# Substitutions in a minibinder against the FecC permease

Target, the Methanothrix iron(III) dicitrate transport system permease protein FecC (possibly a single domain): MVQIDPDVILQSEPSTKNYTEDELAQLRDEIMSRPELQSAKAVEDGRVFVMSGKITSGIRAIVGELYLAKWLHPQRFEDVDPDVVHRELIDKFYGLELEGAYAFPSSSFLDMEIE

Starting binder, 94 residues: SDSDLRYIKYIKVPDDDDSELARKILLLYKLFKKFLKDDDDDDDDDDDDFEVKKQGKKAGLSLIVPLAKILRRSFLSNNQTKVIKLKDDDDDDS

Predicted complex (target, then binder):
């Protein structure tokens, strides 16, 4: 039993590893299915998130913060797409095309769920 | 650093503090986007340092420090949290 009854559950994955969106989704699904968490507010509201350590600190920390901000305030951040911000940052600062997945739910997954 | 670790955070989100943090992050996002557009228009002539291109451009670095400082009191760090380190690591048995 979780003593705090959290509003949000966030699991951070090591920055030294690369992930696919399916791998992040499976990690989230595992948390969502834990019997001891079924009564937690975060699980009941679907506020369970997974994030790579690559976007929780350093230059990319703005990306991690924008994911959390949009997850918690989707209307206030309606015009913000953290997936796009991440690609812009990587392209602009490193001249590279972004590969892999860094957060789940992603912006595209959230848009699909509306439909 | 801590970003190399697997951990799980259980976060309580107080309404009034959460709303102020969200507003600050949105303002910082708008500033960040404006800075990126202005930097595209400027000729970013570097100091002959090849690694600046792969690690970030000079104009972006001048914005990152203020953003990181404000973001330390953001959703990732400022909300009431309980942090549990997960032990699925290859750390030595030392």
């Amino acid at each position: 039993m979780v003593q705090i009854d959290p509003d949000v559950i966030l699991q951070s994955e090591p920055s030294t590893k690369n992930y696919t969106e399916d791998e992040l989704a499976q990690l989230r699904d595992e948390i969502m299915s834990r019997p001891e968490l079924q009564s937690a507010k975060a699980v009941e509201d679907g506020r369970v998130f997974v994030m790579s350590g690559k976007i929780t600190s350093g230059i990319r920390a703005i990306v991690g913060e924008l994911y959390l901000a949009k997850w918690l305030h989707p209307q206030r951040f309606e015009d913000v797409d953290p997936d796009v911000v991440h690609r812009e940052l990587i392209d602009k600062f490193y001249g590279l095309e972004l590969e892999g997945a860094y957060a789940f739910p992603s912006s595209s997954f959230l848009d699909m769920e509306i439909e | 650093s801590d970003s190399d670790l697997r951990y799980i955070k259980y976060i309580k989100v107080p309404d009034d503090d959460d709303s102020e943090l969200a507003r600050k992050i949105l303002l910082l996002y708008k500033l960040f986007k404006k800075f990126l557009k202005d930097d595209d228009d400027d000729d970013d002539d570097d100091d002959d340092d090849f690694e600046v291109k792969k690690q970030g451009k000079k104009a972006g670095l001048s914005l990152i420090v203020p953003l990181a400082k404000i973001l330390r009191r953001s959703f990732l760090s400022n909300n009431q949290t309980k942090v549990i380190k997960l032990k699925d690591d290859d750390d030595d048995d030392s």

The binder's first strand pairs with the edge of the target strand D7–E13. Its two helices lie against a largely nonpolar surface that includes target I62, L68, L72, F77, V85 and F93. All structures and effects on binding are model predictions, not measurements. Each mutant is compared with the parent, the best design so far.

## I11S, L71I and L76F

In our computational screen, these substitutions are predicted to weaken binding greatly. No reliable complex emerges. Parent I11 pairs with target D7 and V8, L76 rests against target T56, E65 and L68, and L71 has no steady partner. Serine may remove useful nonpolar surface, or phenylalanine may crowd the target helix.

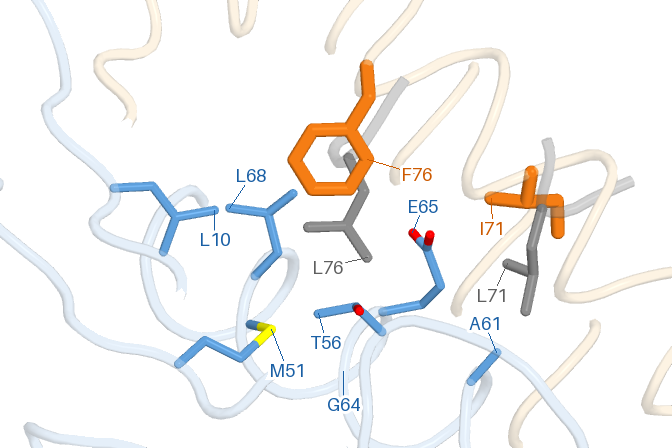
L76F and L71I near target T56, E65 and L68, with old side chains gray, new ones orange and target residues blue. Only one of the repeated predictions is pictured each time, with dashes for its possible hydrogen bonds; the text follows the consensus of the predictions, so the two can differ.

## K12E, L36F and L71Q

With these substitutions, the modelled complex seems far more loosely bound. Its geometry becomes uncertain. Parent K12 touches target I4 and hydrogen-bonds to the target D5 backbone, a bond glutamate may be unable to keep. Binder L36 meets target F93, where a rigid ring could fit poorly.

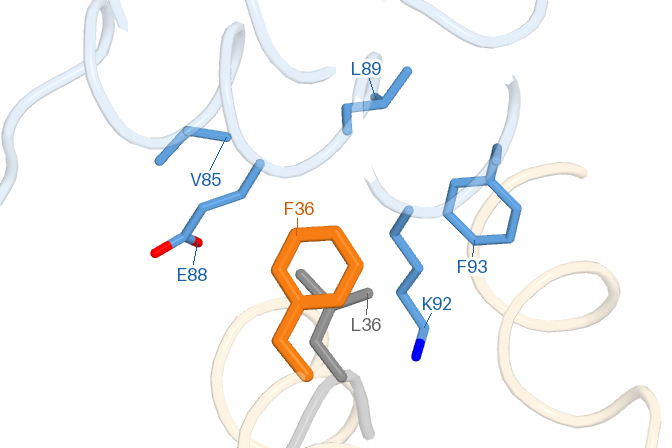
L36F beside target E88, K92 and F93.

## Y7A and K54M

After these substitutions, predicted affinity will probably stay about the same. Binder A7 loses tyrosine's side-chain contact with target S12 but keeps the backbone hydrogen bond, suggesting that the ring is dispensable. Binder M54 gains contact with target F93, while binder S3 releases target S15 and G53. The parent is retained.

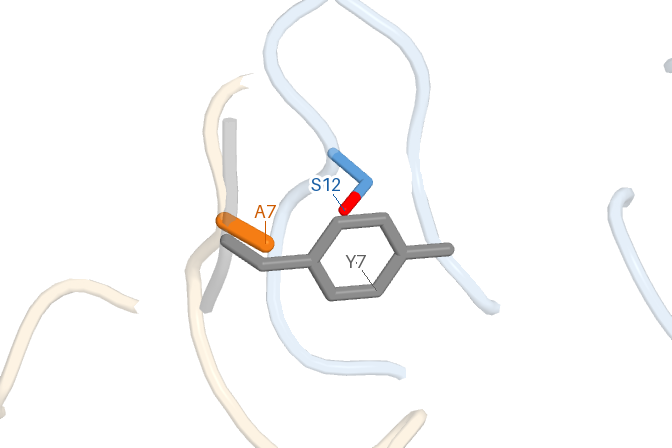
Y7A next to target S12.

## K9Y and Q55A

This pair is predicted to leave binding essentially unchanged. Binder Y9 preserves the backbone bond to target L10 and adds side-chain contact with it, but binder S3 again lets go. Binder position 55 has no steady partner in either form. Neither substitution is kept.

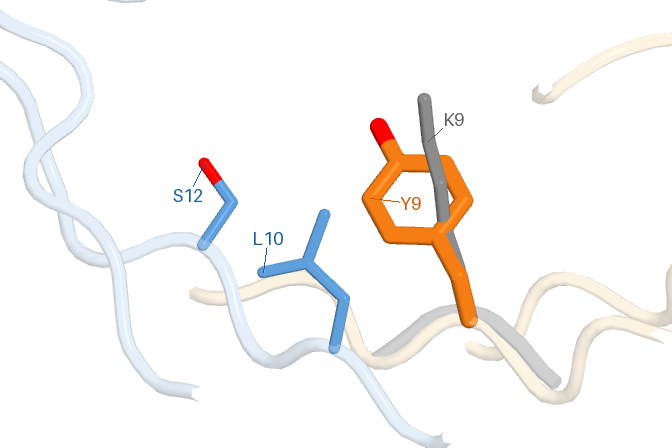
K9Y beside target L10 and S12.

## V13P, A22I and R72M

With these substitutions, the modelled complex seems more tightly bound. Binder R72 has no steady partner, whereas M72, in a shifted pose, lies against target T56, G64, E65 and L68 and forms a backbone hydrogen bond to E65. A flexible, uncharged chain plausibly suits this surface.

Binder P13 gives up valine's backbone bond to target D7 but adds target V8 and L72. Binder I22 keeps contact with target H73 and F77, though not R76. No substitution can be credited alone, and all three enter the parent.

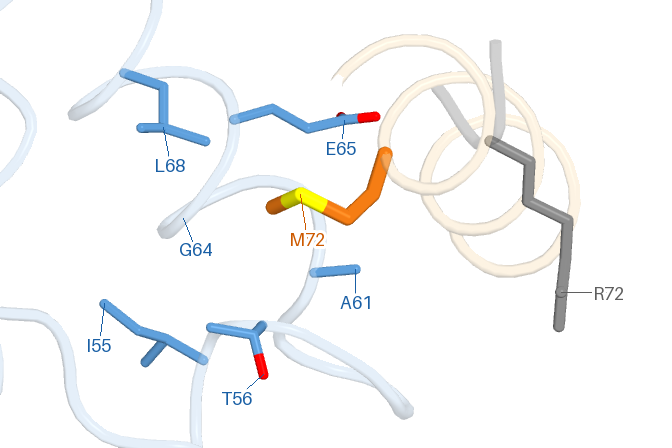
R72M near target T56, G64, E65 and L68, with the old binder laid onto the new pose.

## I8R, D18E and L36K

After these substitutions, predicted affinity will probably fall sharply. The model cannot place the binder reliably. Parent L36 sits against target E88, K92 and F93, so lysine may bring charge too close to K92 and the aromatic ring. D18E could disturb a salt bridge to target R76, while parent I8 only grazes the target strand.

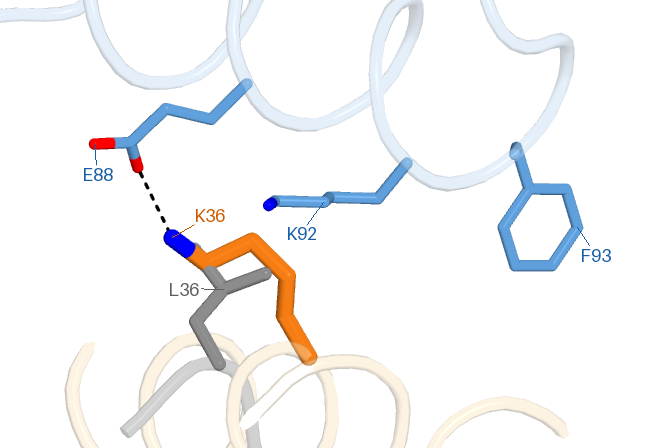
L36K beside target E88, K92 and F93.

## D4A, D18W and K69R

This combination is predicted to weaken binding. Binder W18 reaches target L72 but forfeits the salt bridge to target R76, perhaps a poor exchange. Binder R69 makes less contact with target G58 than lysine does, and D4A removes a marginal contact with target P14. Binder F75 also loses target A69.

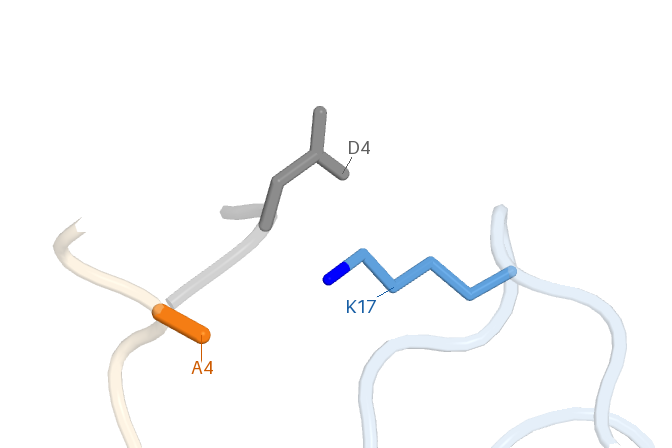
D4A and target K17, with the old binder laid onto the new pose.

## L26K and L61F

With this pair, the modelled complex seems much more loosely bound. No dependable arrangement is found. Both parent leucines meet aromatic rings, L26 at target F77 and L61 at target F93. Lysine may put charge into the first contact, and phenylalanine may overfill the second.

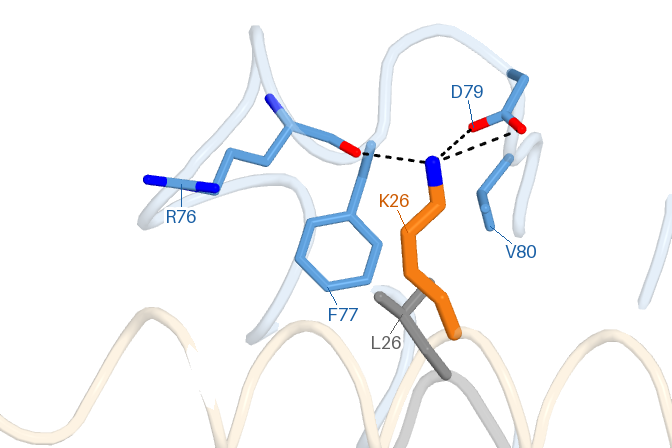
L26K near target F77 and V80.

## R6N, Y7N and K57V

After these substitutions, predicted affinity will probably drop steeply. The binder's placement becomes uncertain. Asparagine cannot reproduce the salt bridge from parent R6 to target E13, nor can valine supply the side-chain hydrogen bond from K57 to the target K92 backbone. Binder position 7 tolerates alanine, although asparagine might disfavor strand pairing.

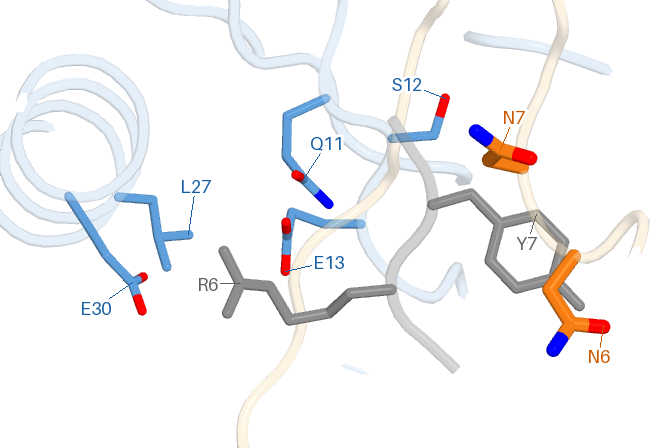
R6N and Y7N near target Q11, S12 and E13, with the mutant laid onto the parent's pose.

## Y10V and A68V

This pair is predicted to weaken binding severely. The complex is no longer well defined. Parent Y10 covers target P6 and I9, which valine may be too short to span. Parent A68 lies against target A61 and I62, where a branched side chain could push the helices apart.

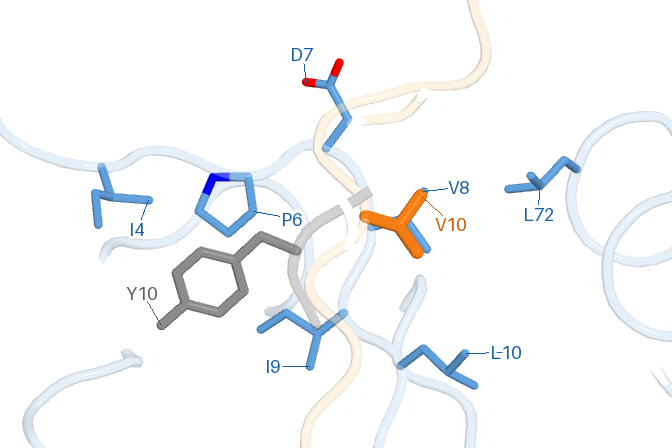
Y10V near target P6 and I9, with the mutant laid onto the parent's pose.

## R6Q, L28Y and L61I

With these substitutions, the modelled complex seems far less tightly bound. No trustworthy binding mode remains. Like asparagine, glutamine at binder position 6 lacks the charge to pair with target E13. Parent L28 and L61 contact target I62 and F93, respectively, and may depend on leucine's shape.

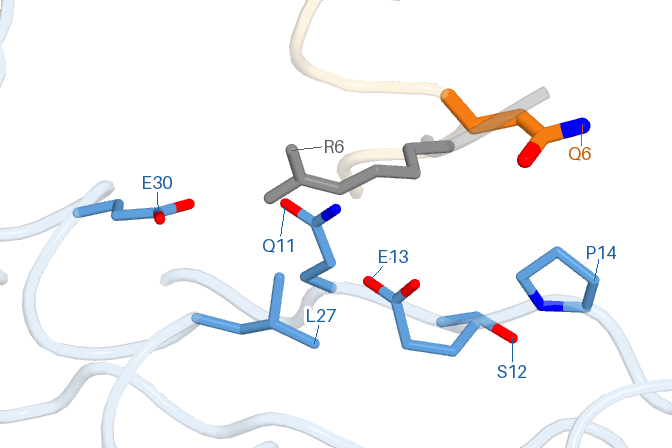
R6Q near target Q11, E13 and P14.

## Y29I, V65P and I84Y

After these substitutions, predicted affinity will probably decrease greatly. The model settles on no convincing complex. Parent Y29 spans target L66, V80 and V85, a reach that isoleucine lacks. Proline could distort the second helix where V65 meets target I59. Parent I84 merely brushes target I4.

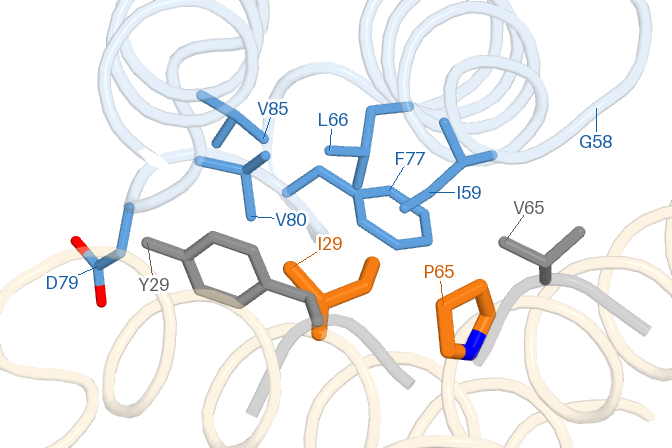
Y29I and V65P near target I59, L66, V80 and V85.

## P14N and K69E

This pair is predicted to strengthen binding. Where binder K69 simply touches target G58, E69 hydrogen-bonds to its backbone and contacts target S57. A carboxylate can accept bonds from exposed loop amides, which lysine and arginine cannot.

P14N removes a faint contact with target H73, and binder S3 and D4 form hydrogen bonds to target S15. The contacts point toward K69E without isolating it. Both substitutions carry forward.

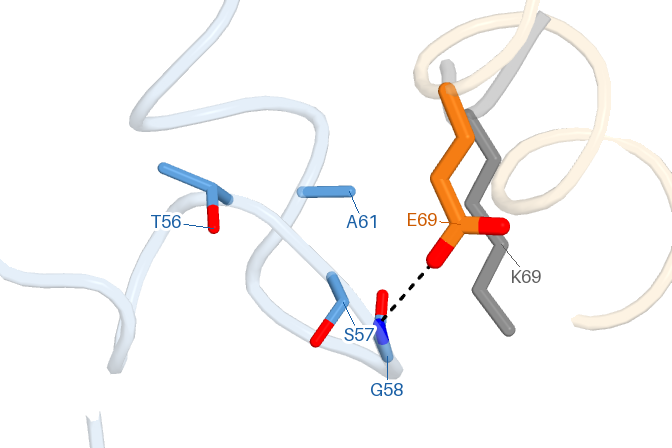
K69E beside target S57 and G58.

## L5G and I22V

With this pair, the modelled complex seems about as tightly bound. Binder V22 preserves isoleucine's contacts with target H73, R76 and F77, and binder position 5 stays peripheral. Binder D4 engages target P14 and S15 more fully as binder S3 and Y7 lose contacts. The parent stands.

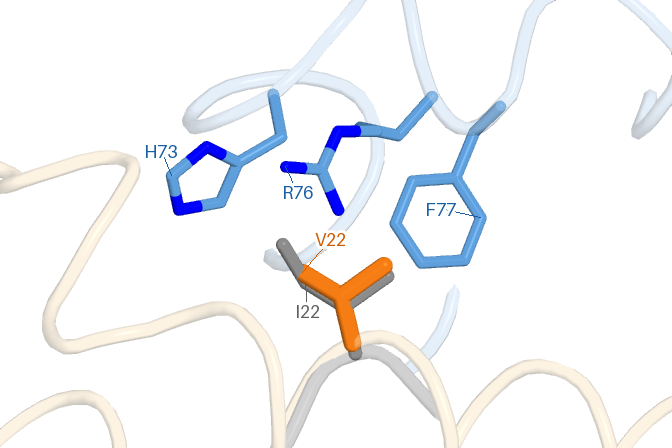
I22V against target H73, R76 and F77.

## L5G and F75L

After these substitutions, predicted affinity will probably increase. Binder L75 keeps the contacts with target L68, A69 and L72 but no longer reaches target H73. Binder I11 gains contact with target L72, and binder K9 with target L10, so the smaller side chain may let the strand settle closer. Because L5G brings no gain alongside I22V, F75L is the likelier contributor. Both join the parent.

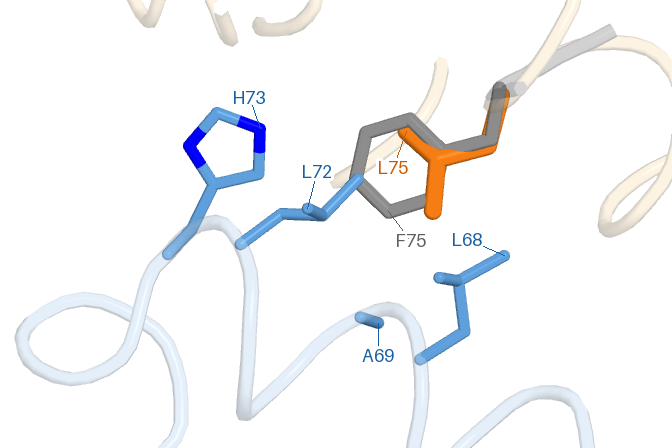
F75L against target L68, A69, L72 and H73.

## E69A, L71S and L75F

This combination is predicted to weaken binding substantially. Binder A69 loses the hydrogen bond to target G58, and binder S71 retains little of leucine's contact with target E65. Binder F75 reaches target H73 again, while binder L28 and L36 lose target I62 and F93. The result fits a preference for E69 and L75, though L71S may also contribute.

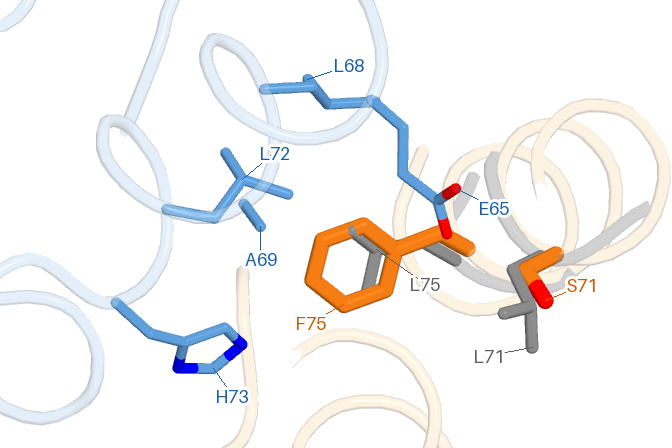
L75F and L71S near target E65, L68, L72 and H73.

## The best design

The best design carries L5G, V13P, P14N, A22I, K69E, R72M and F75L. It is predicted to bind far better than the start, with a confidently modelled interface.

Final sequence: SDSDGRYIKYIKPNDDDDSELIRKILLLYKLFKKFLKDDDDDDDDDDDDFEVKKQGKKAGLSLIVPLAEILMRSLLSNNQTKVIKLKDDDDDDS

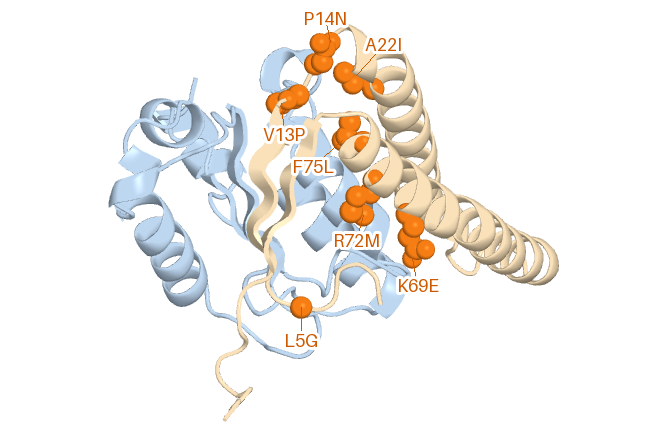
The final complex, with the target pale blue, the binder pale orange and side chains that differ from the start as orange spheres.

## What the target wants

The predictions favor a binder strand, positions 7–11, paired with the target's strand edge. Binder Y10 covers target P6 and I9, and positively charged R6 pairs with target E13. Side chains at binder positions 7 and 9 have some latitude.

On the helices, the predictions favor fitted nonpolar groups. Binder isoleucine or valine at 22 and leucine at 26 meet target F77, Y29 spans target L66, V80 and V85, and F32, L36 and L61 surround target F93. Small binder A68 sits against target A61 and I62, M72 against target T56 and G64, and L75 against target L68 and L72. Binder E69 supplies a hydrogen-bond acceptor for the target G58 backbone.

Changes to avoid, according to the predictions, include charge or extra bulk at the contacting leucines, replacement of binder L71, proline within the second helix, and loss of binder R6 or E69. Each appears only in combination with other substitutions, so these individual preferences remain inferences.